Designing a nanobody against a maltose/galactoside acetyltransferase domain-containing protein

The surface this nanobody covers is a patch of beta strands, largely polar, beside a loop that displays leucine and methionine. It belongs to a maltose/galactoside acetyltransferase domain-containing protein, of which the sequence here may be one domain. Every structure and binding effect below is computed, and nothing has been measured.

Target sequence: MKRIKMKNNTTKFVWDGDNCVDKYTELIEQYYYDSKEERMEHKKEMESNGWNDSGQVKEMVSGSLMPGAKNPPVHVWFGSYYKTIRE

Starting nanobody: QVQLVESGGGLVQAGGSLRLSCAASGYTSSITEIGWFRQAPGKEREGVAAMDWSSDDALYADSVKGRFTISRDKGKNTVYLQMDSLKPEDTATYYCAALSSRPYDGLSVQWGQGTQVTVSS

Modelled complex:
Amino acid sequence: MKRIKMKNNTTKFVWDGDNCVDKYTELIEQYYYDSKEERMEHKKEMESNGWNDSGQVKEMVSGSLMPGAKNPPVHVWFGSYYKTIRE
Amino acid sequence: QVQLVESGGGLVQAGGSLRLSCAASGYTSSITEIGWFRQAPGKEREGVAAMDWSSDDALYADSVKGRFTISRDKGKNTVYLQMDSLKPEDTATYYCAALSSRPYDGLSVQWGQGTQVTVSS
Repeated sequence: MKRIKMKNNTTKFVWDGDNCVDKYTELIEQYYYDSKEERMEHKKEMESNGWNDSGQVKEMVSGSLMPGAKNPPVHVWFGSYYKTIRE
Repeated sequence: QVQLVESGGGLVQAGGSLRLSCAASGYTSSITEIGWFRQAPGKEREGVAAMDWSSDDALYADSVKGRFTISRDKGKNTVYLQMDSLKPEDTATYYCAALSSRPYDGLSVQWGQGTQVTVSS
């Protein structure tokens, strides 16, 4: 079952001297999944709603590259989607 | 994404030295840790040395402590593994690995293709 990791938005302004010549909002949504199939199904849904897939399909959610780690790194099926909106 | 290319592997006699290089390219500002792993035939891949990217703090496996040194050249995004007092037990494929993320992406490990080190007795 998919789980929300994070949802965020950031509004950006572009200036030419003292004049604001552009304003837009970047939206990001990130999810964890129980399987590759669930990840691929949700990708289709998100893209059908205008989202772009960042392309990363697994995230390392714990662990370190440092020697002596007792547990192996843990990877989870992951999706990160973004789009830009203008007001 | 980060791309990693190892070099410097080869054949060396016991007691000798080698210096491995790992050139990092792409979104290298996102790296948080970088390190060296090795895998001998029939064995699991093991961590050898790693470095925190922001602090340059390094840790070593007990089996190589005092013989191997990880370092980097910040100007070239290159990490080195100086291997001294080499033993036949050090024979393995050595891999560079980086823990990194991009904007819009999550944390992941990026691996190089590996370079062979063979230590003869």

Numbering runs sequentially along each chain, without an antibody scheme, and replacements are always in the binder. At the start, the binder's Glu33, Phe37, Ala50, Leu59, Leu99 and Val109 gather around target Leu65 and Met66, while CDR3 residues 104 to 107 meet the strands and target Gln56. This design is the current lead until another outperforms it.

What does Leu59Tyr do in CDR2?

Result: Predicted affinity is lower. Leucine packs against target Met66, and the larger, aromatic tyrosine yields no reliable model of the complex, so contacts cannot explain the loss.

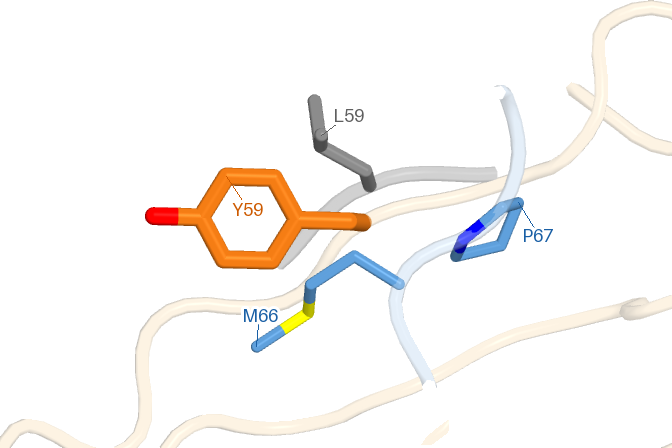
Leu59Tyr beside target Met66 and Pro67, with the old side chain gray, the new one orange and target residues blue. The close-ups each come from a single predicted structure, whose polar contacts are dashed; some don't hold up in repeat predictions, and the text doesn't count them.

How does Ala50Leu + Leu99Ile + Val109Ile fare?

Result: This is expected to be a much weaker binder. All three original residues touch target Leu65. No placement is trustworthy, but added bulk and altered branching may crowd that leucine.

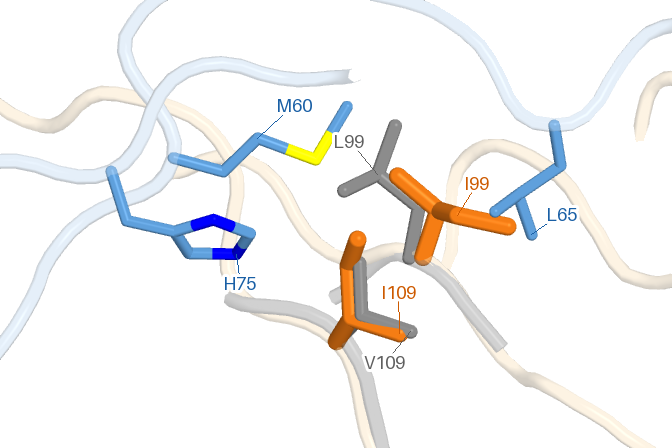
Val109Ile and Leu99Ile overlaid on the earlier pose, with target Met60, Leu65 and His75.

What about Gly106Asn in CDR3?

Result: The replacement is computed to be unfavorable. The glycine's backbone hydrogen-bonds to target Gln56. With asparagine the binding mode is uncertain, leaving the cause open.

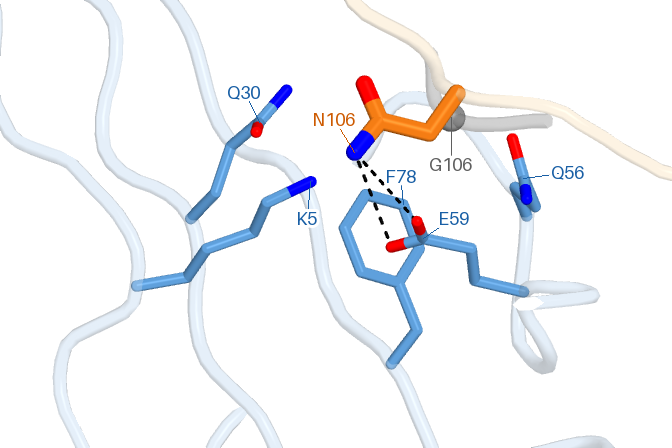
Gly106Asn with target Gln56, Glu59 and Phe78.

What happens with Ala98Pro, at the base of CDR3?

Result: Predicted binding is far weaker, and the complex cannot be modelled with confidence. Alanine only grazes target Leu65, so the cause may be structural: proline lacks a backbone NH and could distort the loop's support.

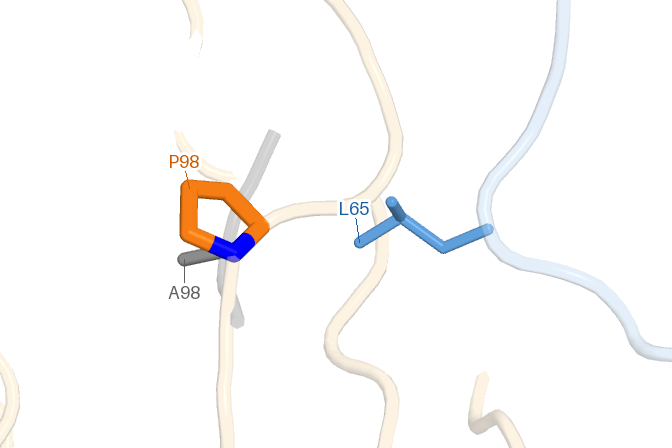
Ala98Pro overlaid on the earlier pose, near target Leu65.

And Leu59Val + Tyr104Glu + Leu107Met?

Result: The set is predicted to destabilize the complex severely, and no dependable pose emerges. Tyr104 packs on target Ile28 and Tyr82 and hydrogen-bonds to Glu26. Glutamate removes the ring and could repel Glu26, though the changes facing target Met66 and Glu59 may contribute.

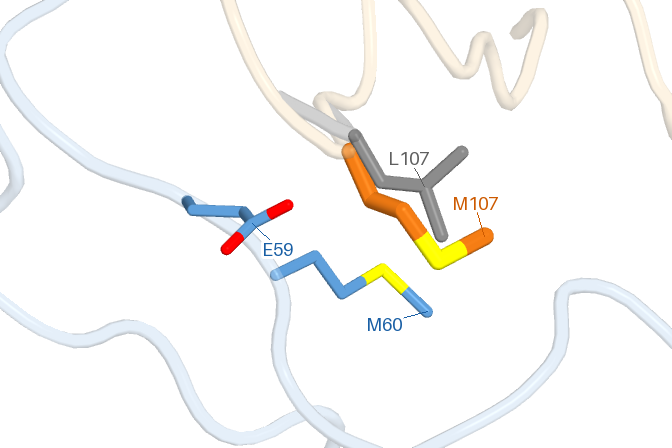
Leu107Met overlaid on the earlier pose, with target Glu59 and Met60.

What follows from Leu107Arg?

Result: Predicted affinity is higher, and this becomes the current lead. Like leucine, arginine uses its backbone to hydrogen-bond with target Gln56 and Met60. It gives up the contacts with Glu59 but reaches the backbone of target Gly63, suggesting that a long hydrogen-bond donor suits this spot.

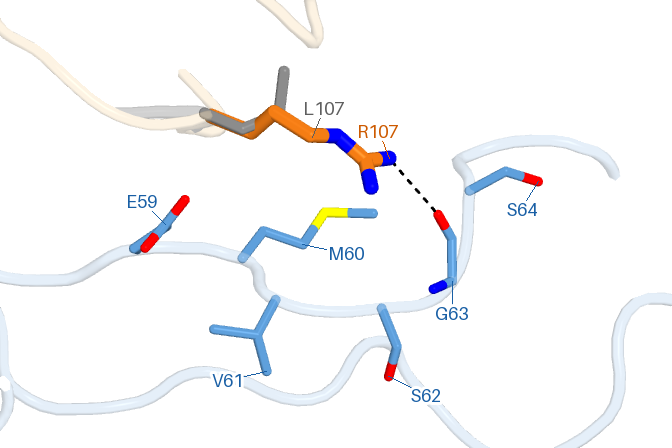
Leu107Arg with target Glu59, Met60 and Gly63.

With Arg107 in place, what does Ser100Leu + Asp105Gly + Gly106Arg do?

Result: A much weaker binder is expected. Ser100 has no steady contact, but Asp105 hydrogen-bonds to target Ser54 and Gly106 to Gln56. Moving the flexible glycine and adding a bulky arginine may reshape the loop, although there is no reliable pose to confirm it.

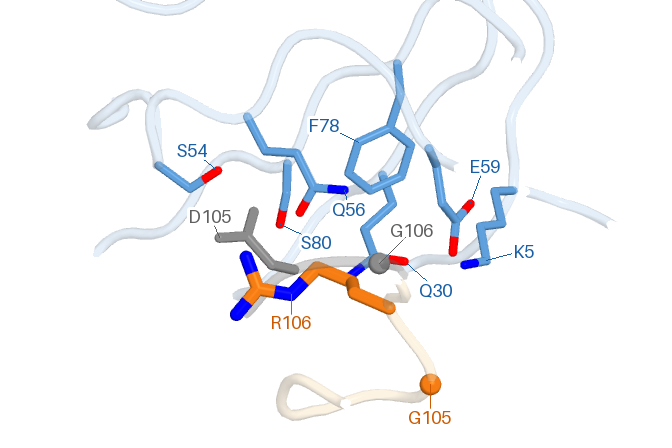
Gly106Arg and Asp105Gly with target Ser54, Gln56 and Glu59.

How about Glu33Gln + Arg107Leu + Val109Leu?

Result: Predicted binding is weaker. Gln33 still packs on target Leu65 and Met66 but loses glutamate's contact with Ser64 and its hydrogen bond to the Leu65 backbone. Leu107 forfeits the bond to target Gly63, and residue 109 shifts from Leu65 to Pro73. Each change plausibly loosens the hold on this loop.

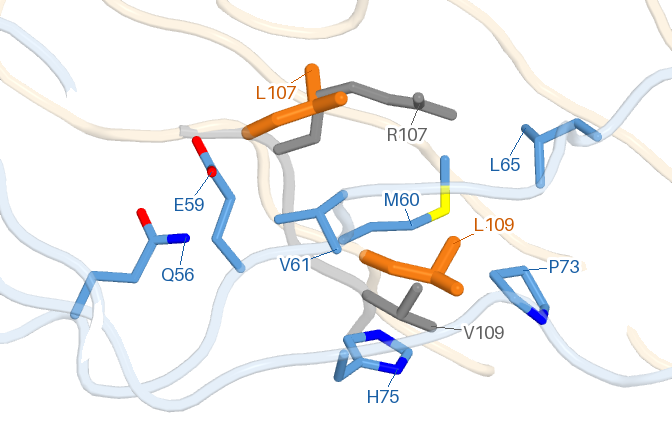
Arg107Leu and Val109Leu with target Met60, Leu65 and Pro73.

What comes of Tyr104Asn + Gly106Thr + Ser108Tyr?

Result: The combination is computed to be unfavorable. Thr106 hydrogen-bonds to target Gln56 and packs on Phe78, and Tyr108 rests on Gln56. However, Asn104 merely brushes target Ile28 and Gln30, losing tyrosine's bonds to Glu26 and Ser80. Binder Glu33 also stops packing on Leu65 and Met66, and Asp105 releases Ser54. These losses appear to outweigh the gains.

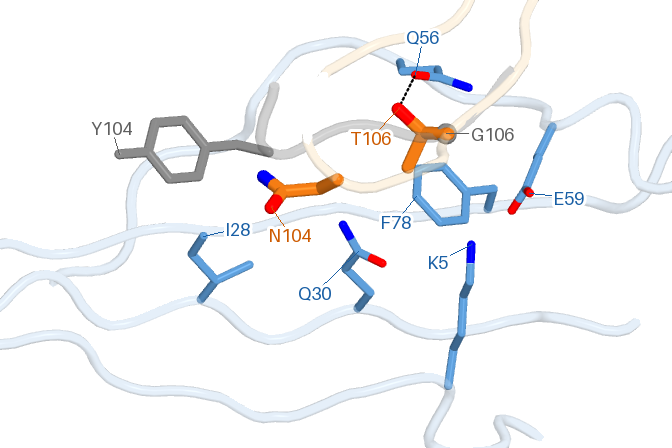
Tyr104Asn and Gly106Thr near target Ile28, Gln56 and Phe78, with the old binder overlaid on the new pose.

What is the effect of Leu59Val + Leu99Met + Tyr104Ser?

Result: Predicted affinity is far lower, with no convincing placement. Serine is too small to cover target Ile28 as tyrosine does, but packing on target Met66, Met60 and Leu65 is also at stake, so the blame cannot be assigned.

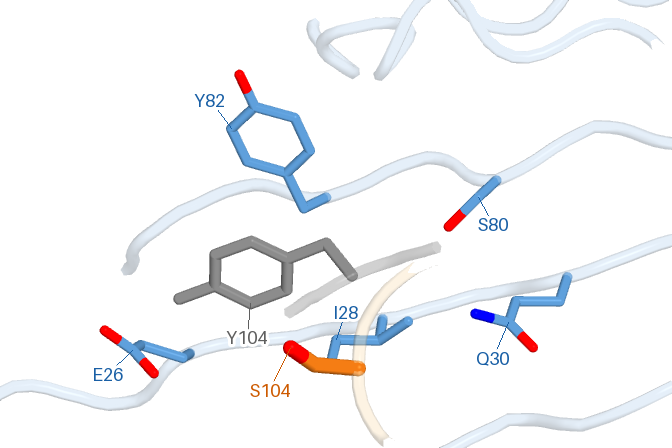
Tyr104Ser overlaid on the earlier pose, with target Glu26, Ile28 and Tyr82.

Where does Ala50Met + Leu59Val + Arg107Phe lead?

Result: It is predicted to destabilize the complex greatly. The pose is uncertain, but phenylalanine cannot donate arginine's bond to target Gly63, and methionine may overfill alanine's space beside Leu65 and Met66.

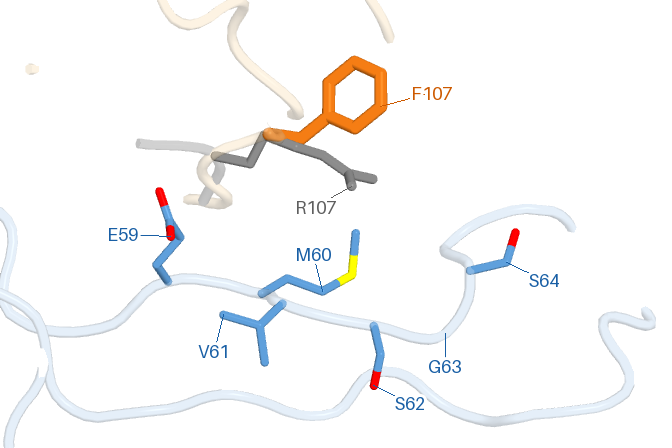
Arg107Phe with target Glu59, Met60 and Gly63.

And if the design carries Glu33Leu + Tyr104Leu + Gly106Arg?

Result: Predicted binding is much weaker, without a dependable model. Leucine side chains cannot reproduce the hydrogen bonds from Glu33 to the target Leu65 backbone or from Tyr104 to Glu26, and arginine may be too large beside Gln56.

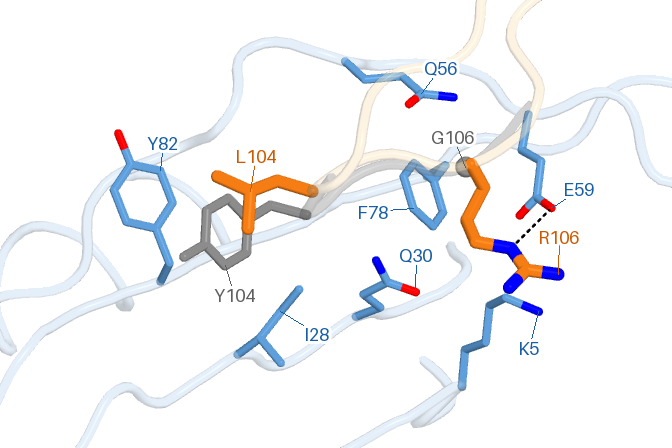
Gly106Arg and Tyr104Leu with target Ile28, Gln56 and Tyr82.

What does Asp57Ala + Asp105Gly + Gly106Arg bring?

Result: This is computed to be strongly unfavorable, and the pose is unresolved. Asp57 only skims target Met66. Suspicion falls on the changes at 105 and 106, beside target Gln56, which an earlier poor design shares.

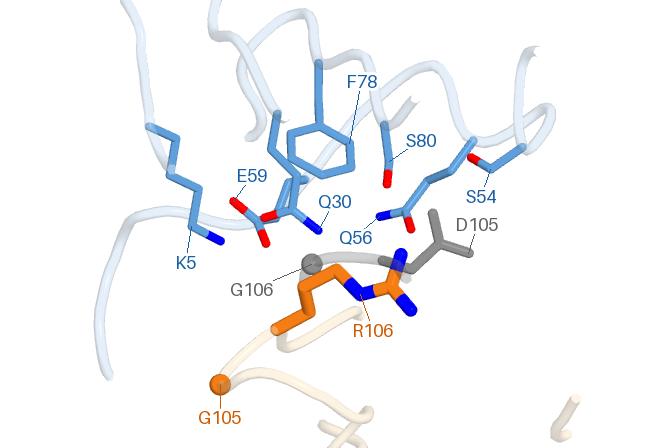
Gly106Arg and Asp105Gly near target Ser54, Gln56 and Phe78.

How does Ala50Glu + Leu59Asp + Gly106His turn out?

Result: The design is expected to be a far weaker binder. No placement is credible, but two carboxylates would face the nonpolar target Leu65 and Met66, a likely mismatch. Histidine's share is unknown.

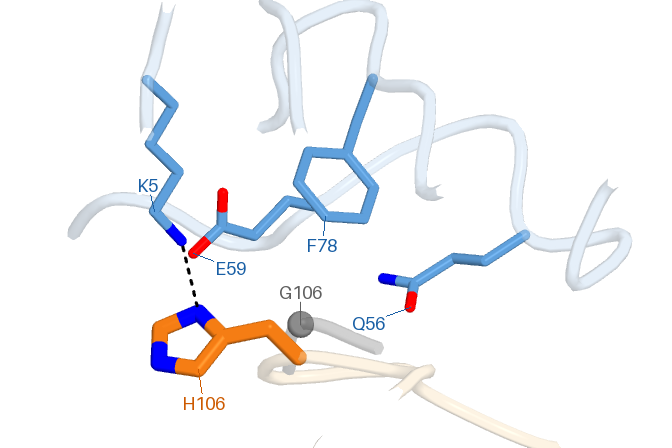
Gly106His with target Gln56, Glu59 and Phe78.

What about Leu59Tyr + Gly106Asn + Ser108Leu?

Result: Predicted binding is stronger, making this the current lead. Tyr59 extends packing from target Met66 to Pro67. Asn106 keeps the backbone bond to target Gln56, hydrogen-bonds to Glu59 and packs on Glu59 and Phe78. Leu108 lies against Gln56, which serine hardly reached. Binder Arg107 trades its Gln56 bond for another to the Met60 backbone, Gln1 bonds to the Ser54 backbone, and Ala50 leaves Leu65.

Leu59Tyr and Gly106Asn were each computed to be unfavorable alone in the starting design. Their value therefore seems to depend on context, perhaps on Arg107, Leu108 or each other.

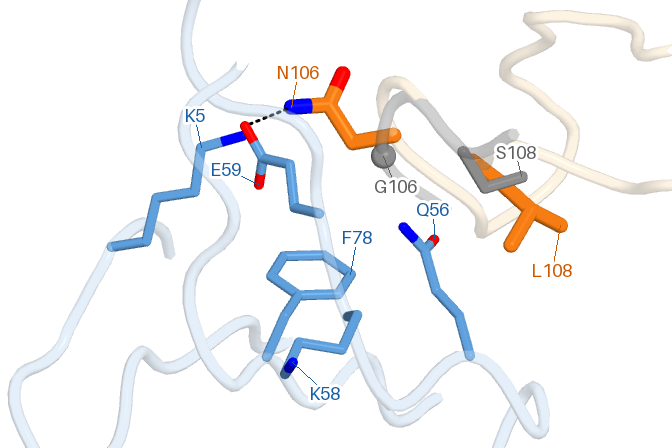
Gly106Asn and Ser108Leu with target Gln56, Glu59 and Phe78.

What does Asp105Gly do by itself?

Result: Predicted affinity is essentially unchanged, and the current lead stays. Glycine loses aspartate's bond to target Ser54 and its packing on Gln56, and binder Gln1, Tyr59 and Tyr104 also shed contacts. In apparent compensation, Asn106 gains bonds to target Gln30 and Gln56, and Tyr104 reaches Met6. The aspartate looks dispensable here.

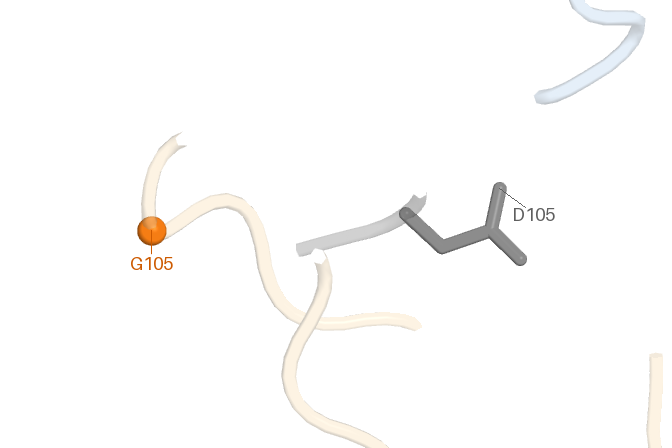
Asp105Gly, with the old binder overlaid on the new pose and no target residue near enough to draw.

And Ala97Leu + Ser101Arg + Asp105Gly?

Result: Predicted affinity is much lower. Leu97 packs on target Leu65, which alanine only grazed, while Arg101, like serine, finds no steady partner. Binder Glu33 loses target Ser64 and its bond to Leu65, as framework residues meet target Gly68 and Pro72. Since Asp105Gly alone was neutral, the bulkier leucine may be displacing the target loop.

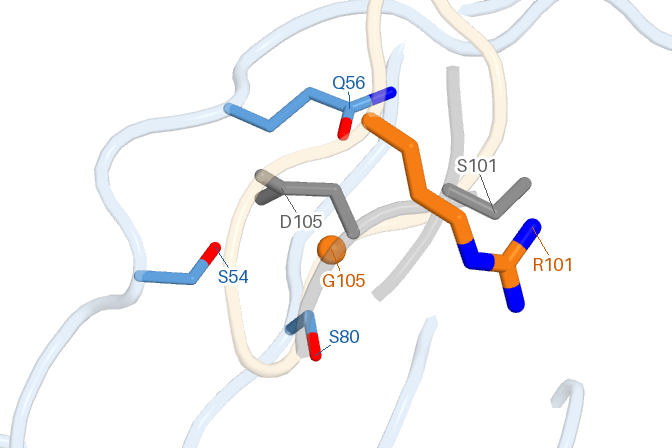
Asp105Gly and Ser101Arg with target Ser54, Gln56 and Ser80.

What results from Asp52Thr + Asp105Ile + Leu108Met?

Result: The set is predicted to stabilize the complex and becomes the current lead. Thr52, like aspartate, just brushes target Met66. Ile105 and Met108 keep the packing on target Gln56, and binder Ala50 regains Leu65, although the bonds to Ser54 disappear. Shedding two negative charges near a glutamate-bearing surface may help, but no single replacement can be credited.

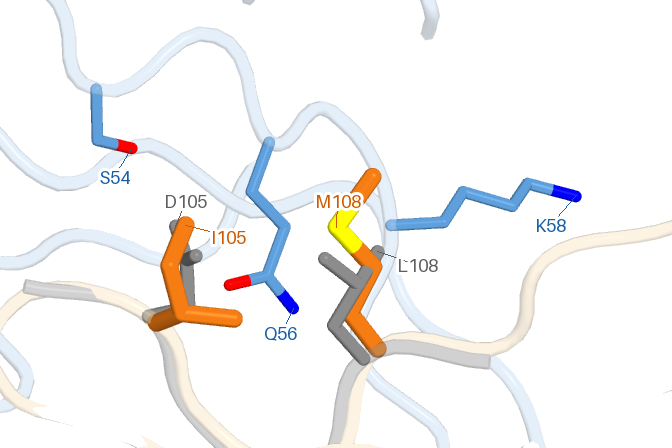
Asp105Ile and Leu108Met with target Ser54, Gln56 and Lys58.

What does Leu99Met do?

Result: It is expected to give a weaker binder. Methionine packs on target Met60 and Leu65 just as leucine does, while binder Ala50 loses Leu65 and Val109 gains His75. The contacts explain little, though branched leucine may simply fit better.

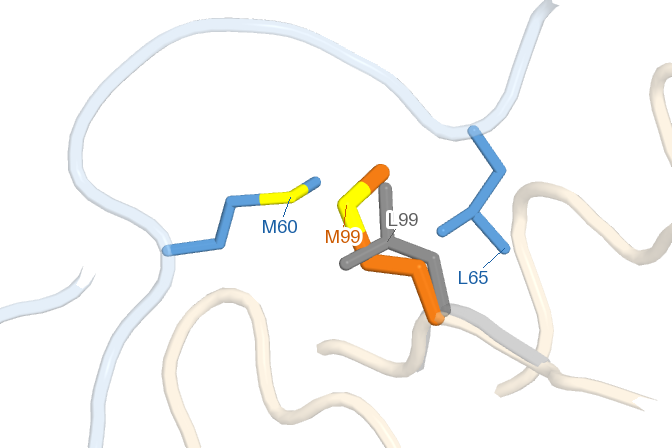
Leu99Met with target Met60 and Leu65.

The best design overall carries Asp52Thr + Leu59Tyr + Asp105Ile + Gly106Asn + Leu107Arg + Ser108Met. Its interface is modelled with confidence, and its predicted binding is far stronger than that of the start.

Final nanobody: QVQLVESGGGLVQAGGSLRLSCAASGYTSSITEIGWFRQAPGKEREGVAAMTWSSDDAYYADSVKGRFTISRDKGKNTVYLQMDSLKPEDTATYYCAALSSRPYINRMVQWGQGTQVTVSS

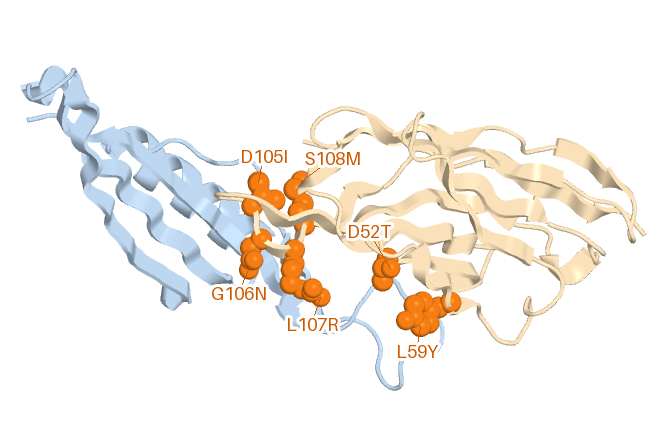
The final complex, with the target pale blue, the binder pale orange and side chains that differ from the start as orange spheres.

What does this target want from a binder? Around its Met60, Leu65 and Met66, the predictions favor close nonpolar packing from binder Phe37, a small Ala50, Leu99 and Val109, with Glu33 bonding to the loop backbone and, in the final context, Tyr59 reaching Pro67. Along the strands they favor an aromatic Tyr104 over target Ile28 and Tyr82, a compact polar Asn106 by Glu59 and Phe78, and Arg107 donating hydrogen bonds to the Met60 and Gly63 backbone. Nonpolar side chains at 105 and 108 appear to suit the flank of target Gln56.

The predictions disfavor proline at 98 and methionine at 99. On the less certain evidence of combined replacements, they also argue against extra bulk at 50, 97 or 109, carboxylates at 50 and 59, arginine or histidine at 106, and giving up Glu33 or Tyr104.